Q: The target is an IraD/Gp25-like domain-containing protein from Pseudomonadota: MIGLDRRTGESISGLDHLRQSIEDILTTPLGSRRMRPEYGSKLRRYVDMPVNEGWKSAVQAEVARSLGRWEPRLRLERVVVTSVLDGQIGMTLTGEYLGSSAVMEVTA

The starting minibinder is: SNNKIYILPDEQPIDPETGKPYKFILVVLAQPSPKESTAEVIRIEWVDTVEELAKKAAEVYRTYKKYPIILDVDLPPKYKKEFLKLFKKQ

Here is the predicted structure of the unmutated complex.
Amino acid sequence: MIGLDRRTGESISGLDHLRQSIEDILTTPLGSRRMRPEYGSKLRRYVDMPVNEGWKSAVQAEVARSLGRWEPRLRLERVVVTSVLDGQIGMTLTGEYLGSSAVMEVTA
Amino acid sequence: SNNKIYILPDEQPIDPETGKPYKFILVVLAQPSPKESTAEVIRIEWVDTVEELAKKAAEVYRTYKKYPIILDVDLPPKYKKEFLKLFKKQ
Repeated sequence: MIGLDRRTGESISGLDHLRQSIEDILTTPLGSRRMRPEYGSKLRRYVDMPVNEGWKSAVQAEVARSLGRWEPRLRLERVVVTSVLDGQIGMTLTGEYLGSSAVMEVTA
Repeated sequence: SNNKIYILPDEQPIDPETGKPYKFILVVLAQPSPKESTAEVIRIEWVDTVEELAKKAAEVYRTYKKYPIILDVDLPPKYKKEFLKLFKKQ
């Protein structure tokens, strides 16, 4: 596996794969996979809800919960909601991947 | 702005490394305020039993007692009932 060290500028190809895995988890509705119906997240439920004071907190909590369940290779440290547009949520995720710092932009 | 601590005990249906069902996950977040776009992940822990889950959740609760705490238990009803009993005993 290839990690990103932001200070050294090493390869990012492993992070692209990780980002795709994360986006798959966040965009897969619970119950939609026949062989693993528990896989995915509740995130789409929040996208369809009216935005209110607690909405961002609920989104960030669901991201942390679902990635903790399904992507153990990432030690998630920070979730930043960067955009909400047309039923999609843009986010910046910060964490540790294989011992190196990782920063990823994802859309769900 | 108010810092809030989210304590999120949950079920992990399948351990991706061992393939065994029904482990639990504890997620702990800090969010500076409801308007902030940033949340910091304090802790993500895997535990094997509801007893361990309740013990760990109570330890976090005591550590951050002076902050507003949101305990959001997302467990099946059987485990949620057991978790709450054990959490109150801590």

A: All structures and binding outcomes discussed here come from computation rather than measurement.

Q: In the binder's third strand, Thr38 rests against the target's Arg78 and Val80. Does T38V compromise recognition of the target?

A: No, predicted recognition is essentially unaffected, so the starting design remains the reference, the best so far on which each new design is built. Valine keeps both contacts, suggesting that shape matters more here than threonine's hydroxyl.

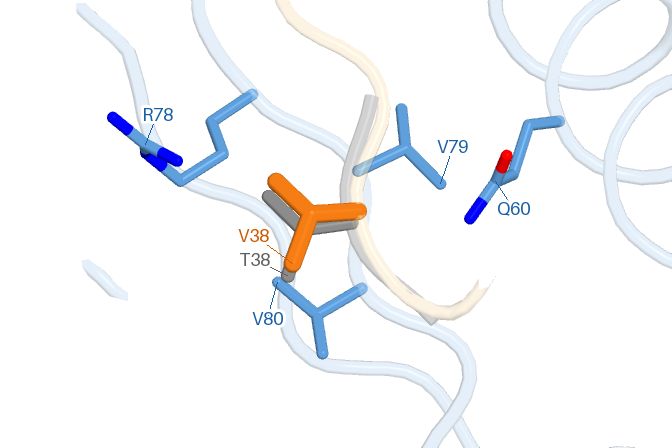
T38V beside target Arg78 and Val80, with the old side chain gray, the new one orange and target residues blue. The close-ups each come from a single predicted structure, whose polar contacts are dashed; only those that persist from model to model count as bonds in the text.

Q: Binder loop residue Ser37 touches target Lys56 and Val81, and its backbone hydrogen-bonds to Gln60 and Val81. The binder's third-strand Glu40 forms a salt bridge with target Arg78, and its loop residue Asp74 with target Lys42 and Arg65. Can S37D, E40D and D74S together be regarded as beneficial?

A: Yes, they are predicted to be beneficial, and this design becomes the reference. Asp37 keeps the backbone bonds and Asp40 the salt bridge, while Ser74 only grazes Arg65. Binder Glu11 gains a salt bridge to target Arg45. An acid near Lys56 may help, but no mutation can be credited alone.

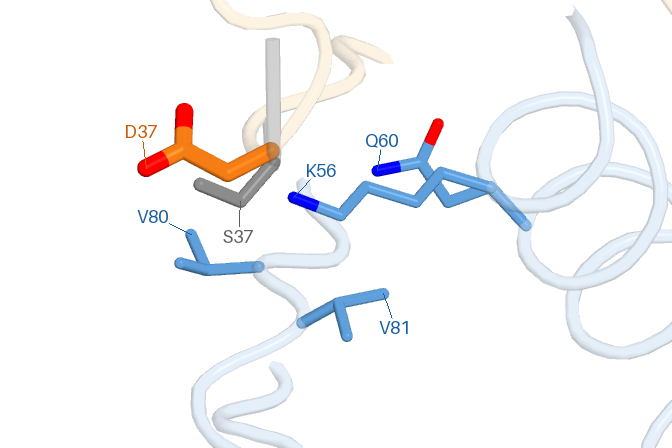
S37D with target Lys56, Gln60, Val80 and Val81.

Q: The binder's second-strand Ile25 touches target Arg65, while its Leu29, on the same strand, meets target Gln60 and Ala61. Its fourth-strand Asp72 also meets Ala61. Do I25L, L29K and D72H strengthen binding?

A: No, predicted binding gets far weaker, and the binder cannot be placed reliably. Burying lysine's charge where leucine sits may be costly, though the other mutations could contribute.

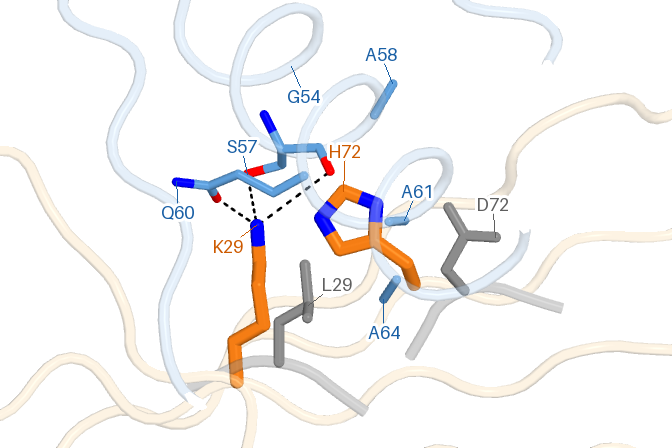
L29K and D72H near target Ser57, Gln60, Ala61 and Ala64.

Q: Leu8, in the binder's first strand, grazes target Tyr46, and binder Asp37 bonds through its backbone to target Gln60 and Val81. What happens to binding with L8I and D37G?

A: It is predicted to go down. Ile8 reaches target Ala61 and Gly37 keeps the backbone bonds, but binder Glu11 loses its salt bridge and binder Glu36 its bond to Gln60. Glycine may loosen the loop, although its effect is not isolated.

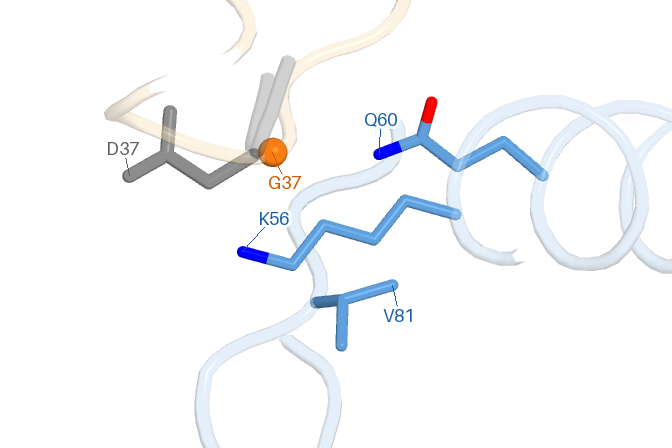
D37G with target Lys56, Gln60 and Val81.

Q: Asp40, in the binder's third strand, pairs with target Arg78. Is D40Y predicted to improve on the reference?

A: No, it is a large step backward, with no dependable bound arrangement. Tyrosine removes the charge and adds bulk. Since both glutamate and aspartate form the salt bridge, the position probably needs an acid.

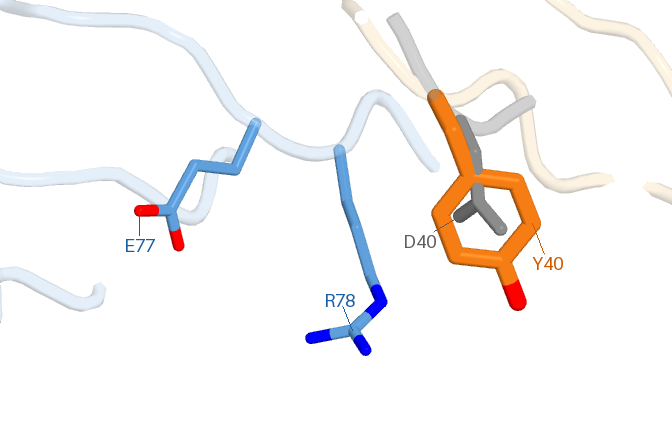
D40Y beside target Glu77 and Arg78.

Q: The binder's first-strand Tyr6 brushes target Gly54 and Ser57, its loop residue Pro16 has no steady contact, and its Leu29 lies against target Gln60 and Ala61. Do Y6L, P16Y and L29Y compromise recognition?

A: Yes, predicted recognition is severely compromised, and the complex is too uncertain to assign contacts. Tyrosine at 29 may be too large to sit against the target helix, but the three mutations cannot be separated.

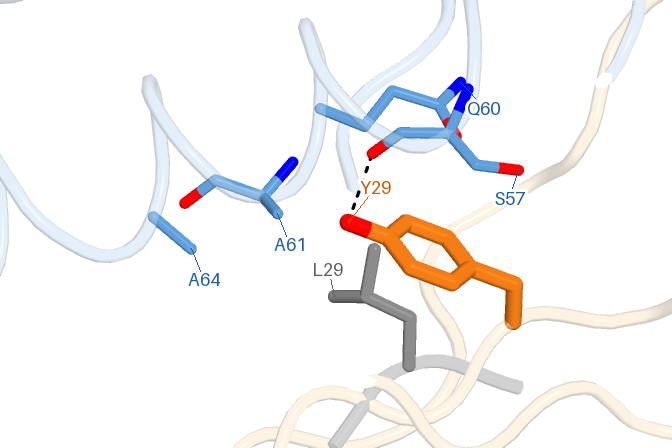
L29Y with target Ser57, Gln60, Ala61 and Ala64.

Q: Binder Leu8 still skims target Tyr46, binder Asp37 bonds to target Gln60 and Val81, and binder Asp40 pairs with target Arg78. Is L8Y, with the reversions D37S and D40E, beneficial for engagement?

A: No, the combination is predicted to be detrimental. Tyr8 meets target Arg65, Ser37 hydrogen-bonds to target Lys56, and Glu40 keeps the salt bridge. However, binder Glu11, Glu36 and Asp72 lose contacts, so the reversions may undo part of the earlier gain.

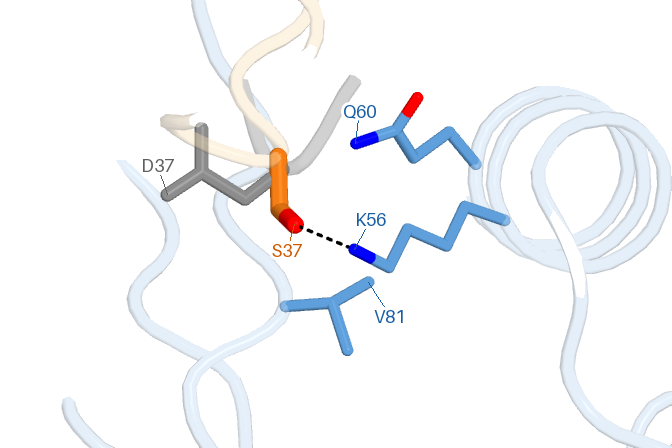
D37S beside target Lys56, Gln60 and Val81.

Q: The binder's first-strand Glu11 pairs with target Arg45. Its loop residue Glu36 makes a backbone bond to target Gln60 but lies near the like charge of target Glu53. Do E11P and E36D strengthen binding?

A: No, modelled binding gets weaker. Pro11 makes a backbone bond to target Arg69, while Asp36 has no stable contact. Losing the salt bridge and the Gln60 bond plausibly outweighs any relief from repulsion.

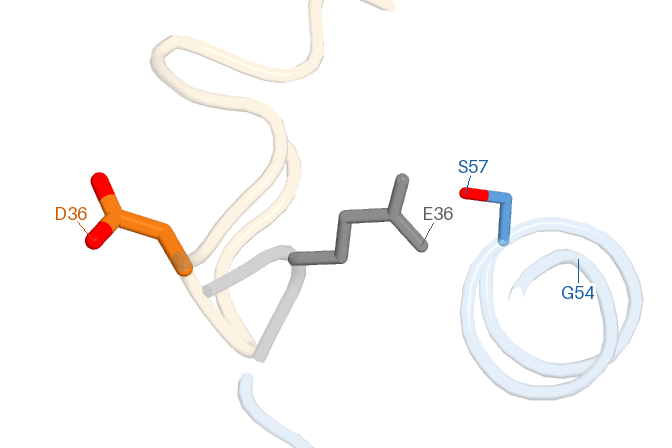
E36D near target Gly54 and Ser57.

Q: Pro9, in the binder's first strand, only just reaches target Lys42. What happens to binding in the P9V design?

A: It is expected to stay put, so the reference stands. Val9 has no lasting contact. Binder Tyr6 and Leu8 gain packing against target Ala61 while binder Glu11 loses its salt bridge, changes that may offset each other.

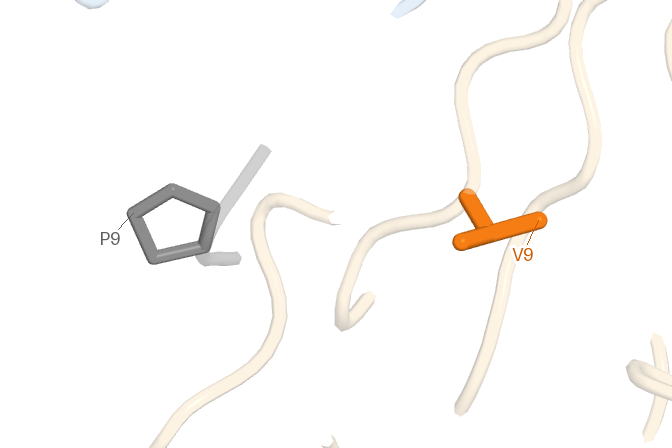
P9V, with the old binder laid onto the new pose and no target residue close enough to draw.

Q: Binder Glu36 sits near target Glu53 and bonds to target Gln60, while binder Thr38 touches target Arg78 and Val80. Is E36R with T38S predicted to be an improvement?

A: No, it is a major step backward, leaving no trustworthy pose. Arginine might attract Glu53, but target Lys56 is also nearby and could repel it. Serine also lacks the branching shared by threonine and valine, so either mutation could be responsible.

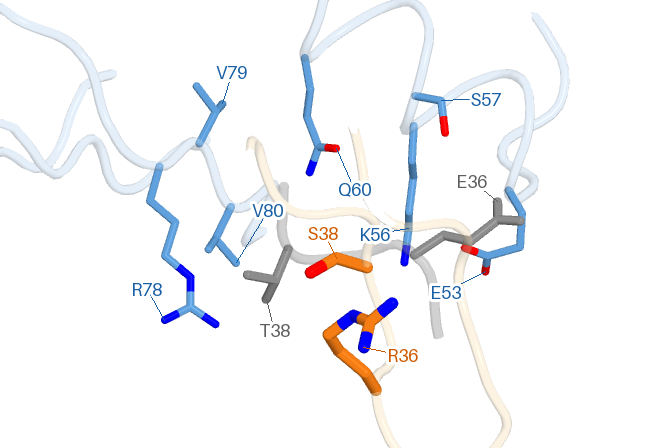
E36R and T38S with target Glu53, Lys56, Arg78 and Val80.

Q: Ala39, in the binder's third strand, nestles against target Gln60 and pairs backbone to backbone with target Val79. Does A39N compromise recognition?

A: Yes, predicted recognition suffers greatly. Asn39 gains a hydrogen bond to Gln60 but loses the pairing with Val79. The larger side chain probably pushes the strands apart, at a cost the new bond cannot repay.

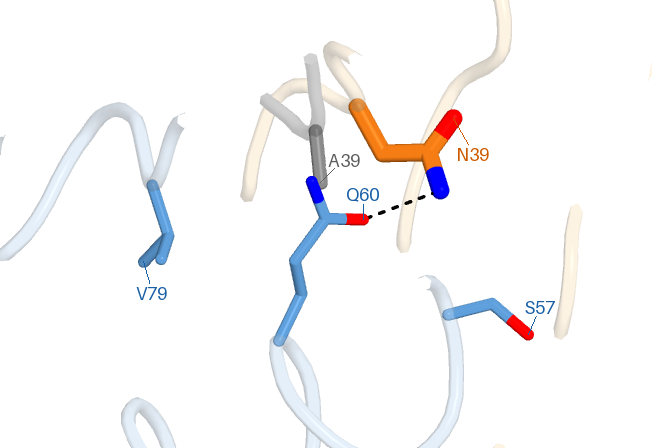
A39N with target Ser57, Gln60 and Val79.

Q: The binder's first-strand Asp10 lightly touches target Lys42, and its third-strand Glu45 has no steady contact. Can D10I with E45F be regarded as beneficial?

A: Yes, the pair is predicted to be beneficial, and both enter the reference. The pose shifts, with Ile10 lying against target Arg65, Gly68 and Arg69, and binder Glu11 bonding to Arg69. Isoleucine may suit the exposed surface around glycine and the arginines' nonpolar stems. Phe45 makes no consistent contact, though an indirect contribution is possible.

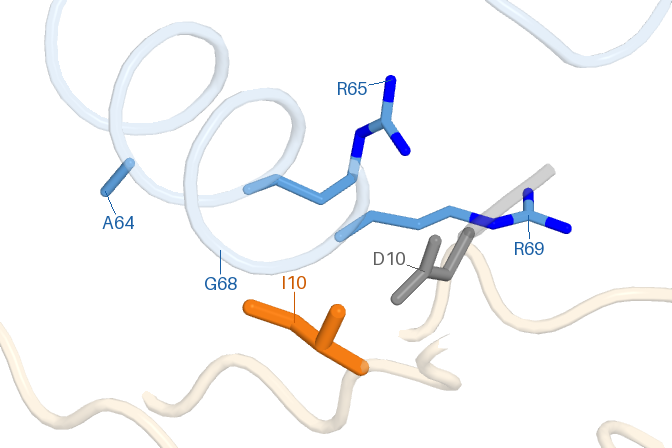
D10I with target Ala64, Arg65, Gly68 and Arg69, the old binder laid onto the new pose.

Q: Binder Glu11 now holds target Arg69 through a salt bridge and a backbone hydrogen bond. Does E11P alone strengthen binding?

A: No, computed binding gets much weaker. Pro11 touches Arg69 but makes neither bond, and binder Pro13 loses contact with that arginine. Removing the charge and constraining the backbone probably explain the drop.

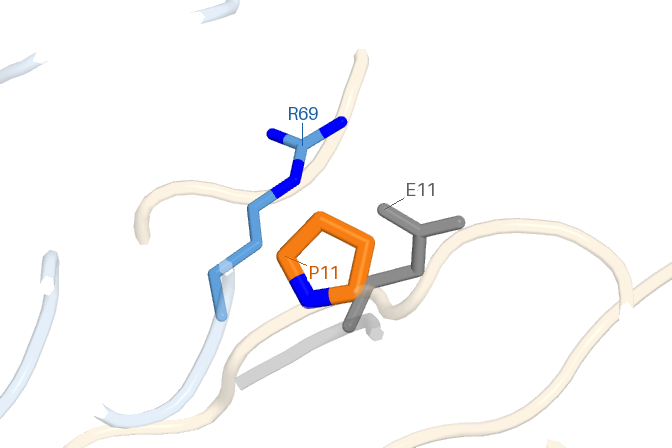
E11P beside target Arg69.

Q: Binder Tyr6 touches target Ser57 and Ala61, and binder Ile10 covers target Arg65, Gly68 and Arg69. Binder Asp37 now adds packing against target Lys56 and Val81 to its backbone bonds. What happens with Y6F, I10L and D37S?

A: Predicted binding falls sharply. The pose shifts: Phe6 retains only Ser57, Leu10 merely grazes Ala61, and binder Glu11 lets go of Arg69, although Ser37 hydrogen-bonds to Lys56. The lost grip around Arg69 is a plausible cause.

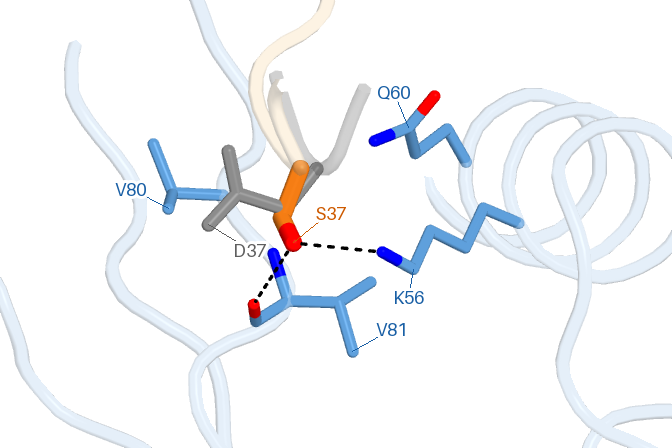
D37S with target Lys56, Gln60, Val80 and Val81.

Q: With binder Ile10 and Asp37 making those same contacts in the reference, are I10L and D37S predicted to be an improvement if Tyr6 stays?

A: No, this is also a large step backward, and no reliable placement emerges. The loss therefore does not require Y6F. Leucine's different branching, the missing charge at 37, or both may be responsible.

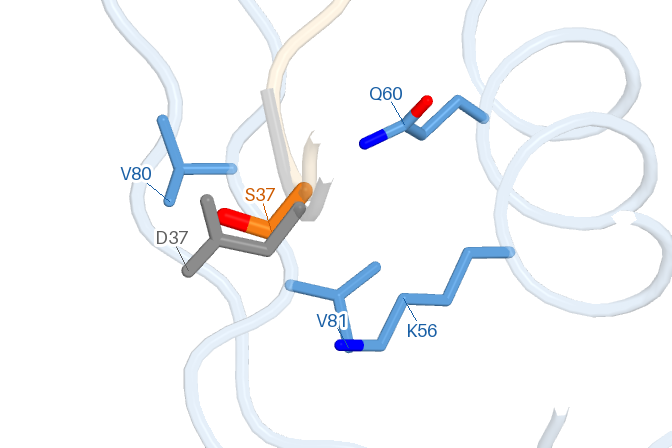
D37S near target Lys56, Gln60, Val80 and Val81.

Q: Gln31, in the binder's second strand, touches target Ser57 and hydrogen-bonds to its backbone and to target Gln60. Does Q31R compromise recognition?

A: No, predicted recognition improves greatly, making this the reference. Arg31 keeps the Gln60 bond and lies against target Glu53, forming a salt bridge that probably drives the gain. The pose shifts too: binder Tyr6 hydrogen-bonds to Glu53 and binder Pro13 reaches target Leu30, while binder Ile10 leaves target Arg65 and Gly68.

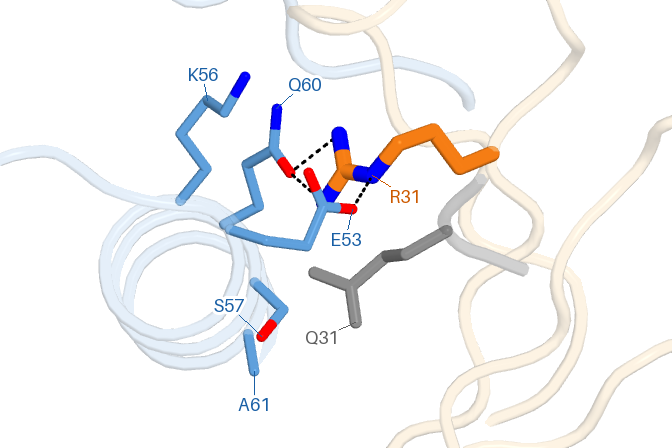
Q31R with target Glu53, Lys56, Ser57 and Gln60.

Q: Ala57, in the binder's first helix, has no steady target contact. Is A57V beneficial for engagement?

A: No, it is predicted to be strongly detrimental. Val57 makes no stable contact either, and binder Glu36 loses a backbone bond to target Lys56. The contacts do not explain so large a drop.

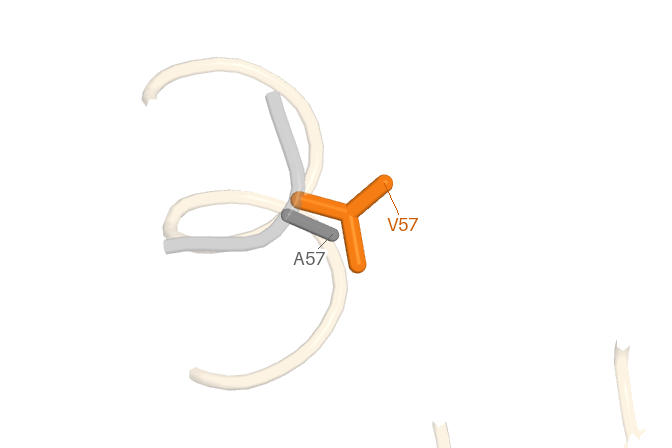
A57V, with no target residue close enough to draw.

Q: Which design is best overall?

A: The one carrying D10I, Q31R, S37D, E40D, E45F and D74S, which has a confidently modelled interface and is predicted to bind far better than the start: SNNKIYILPIEQPIDPETGKPYKFILVVLARPSPKEDTADVIRIFWVDTVEELAKKAAEVYRTYKKYPIILDVSLPPKYKKEFLKLFKKQ

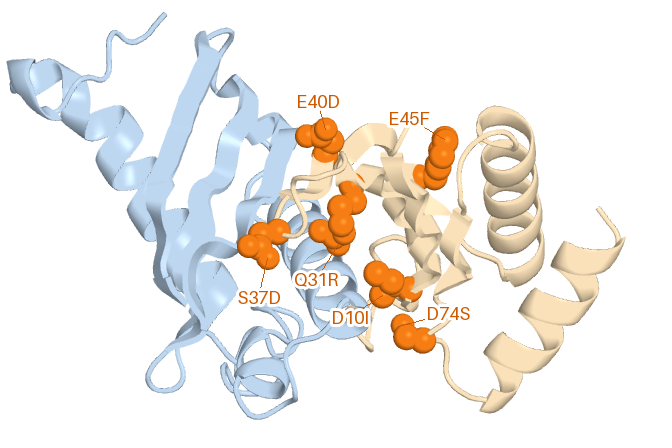
The final complex, with the target pale blue, the binder pale orange and side chains that differ from the start as orange spheres.

Q: What does this target want from a binder?

A: The predictions favor backbone pairing of binder positions 37, 39 and 41 with target Val81, Val79 and Glu77. Along that stretch, they favor threonine or valine at 38, a small alanine at 39, and acids at 37 and 40 facing target Lys56 and Arg78.

Against the target helix, they favor arginine at 31 to reach target Glu53, with binder Tyr6, Leu8, Ile25, Val27 and Leu29 providing largely nonpolar cover from target Ser57 to Arg65. Binder Ile10 arrives with a gain but has no steady contact in the final pose, so its role is less certain.

They disfavor asparagine at 39, tyrosine at 40, proline at 11 and valine at 57, even though that last position makes no steady contact. Lysine or tyrosine at 29 and loss of the acid at 37 also look risky, though that evidence comes only from combined mutations.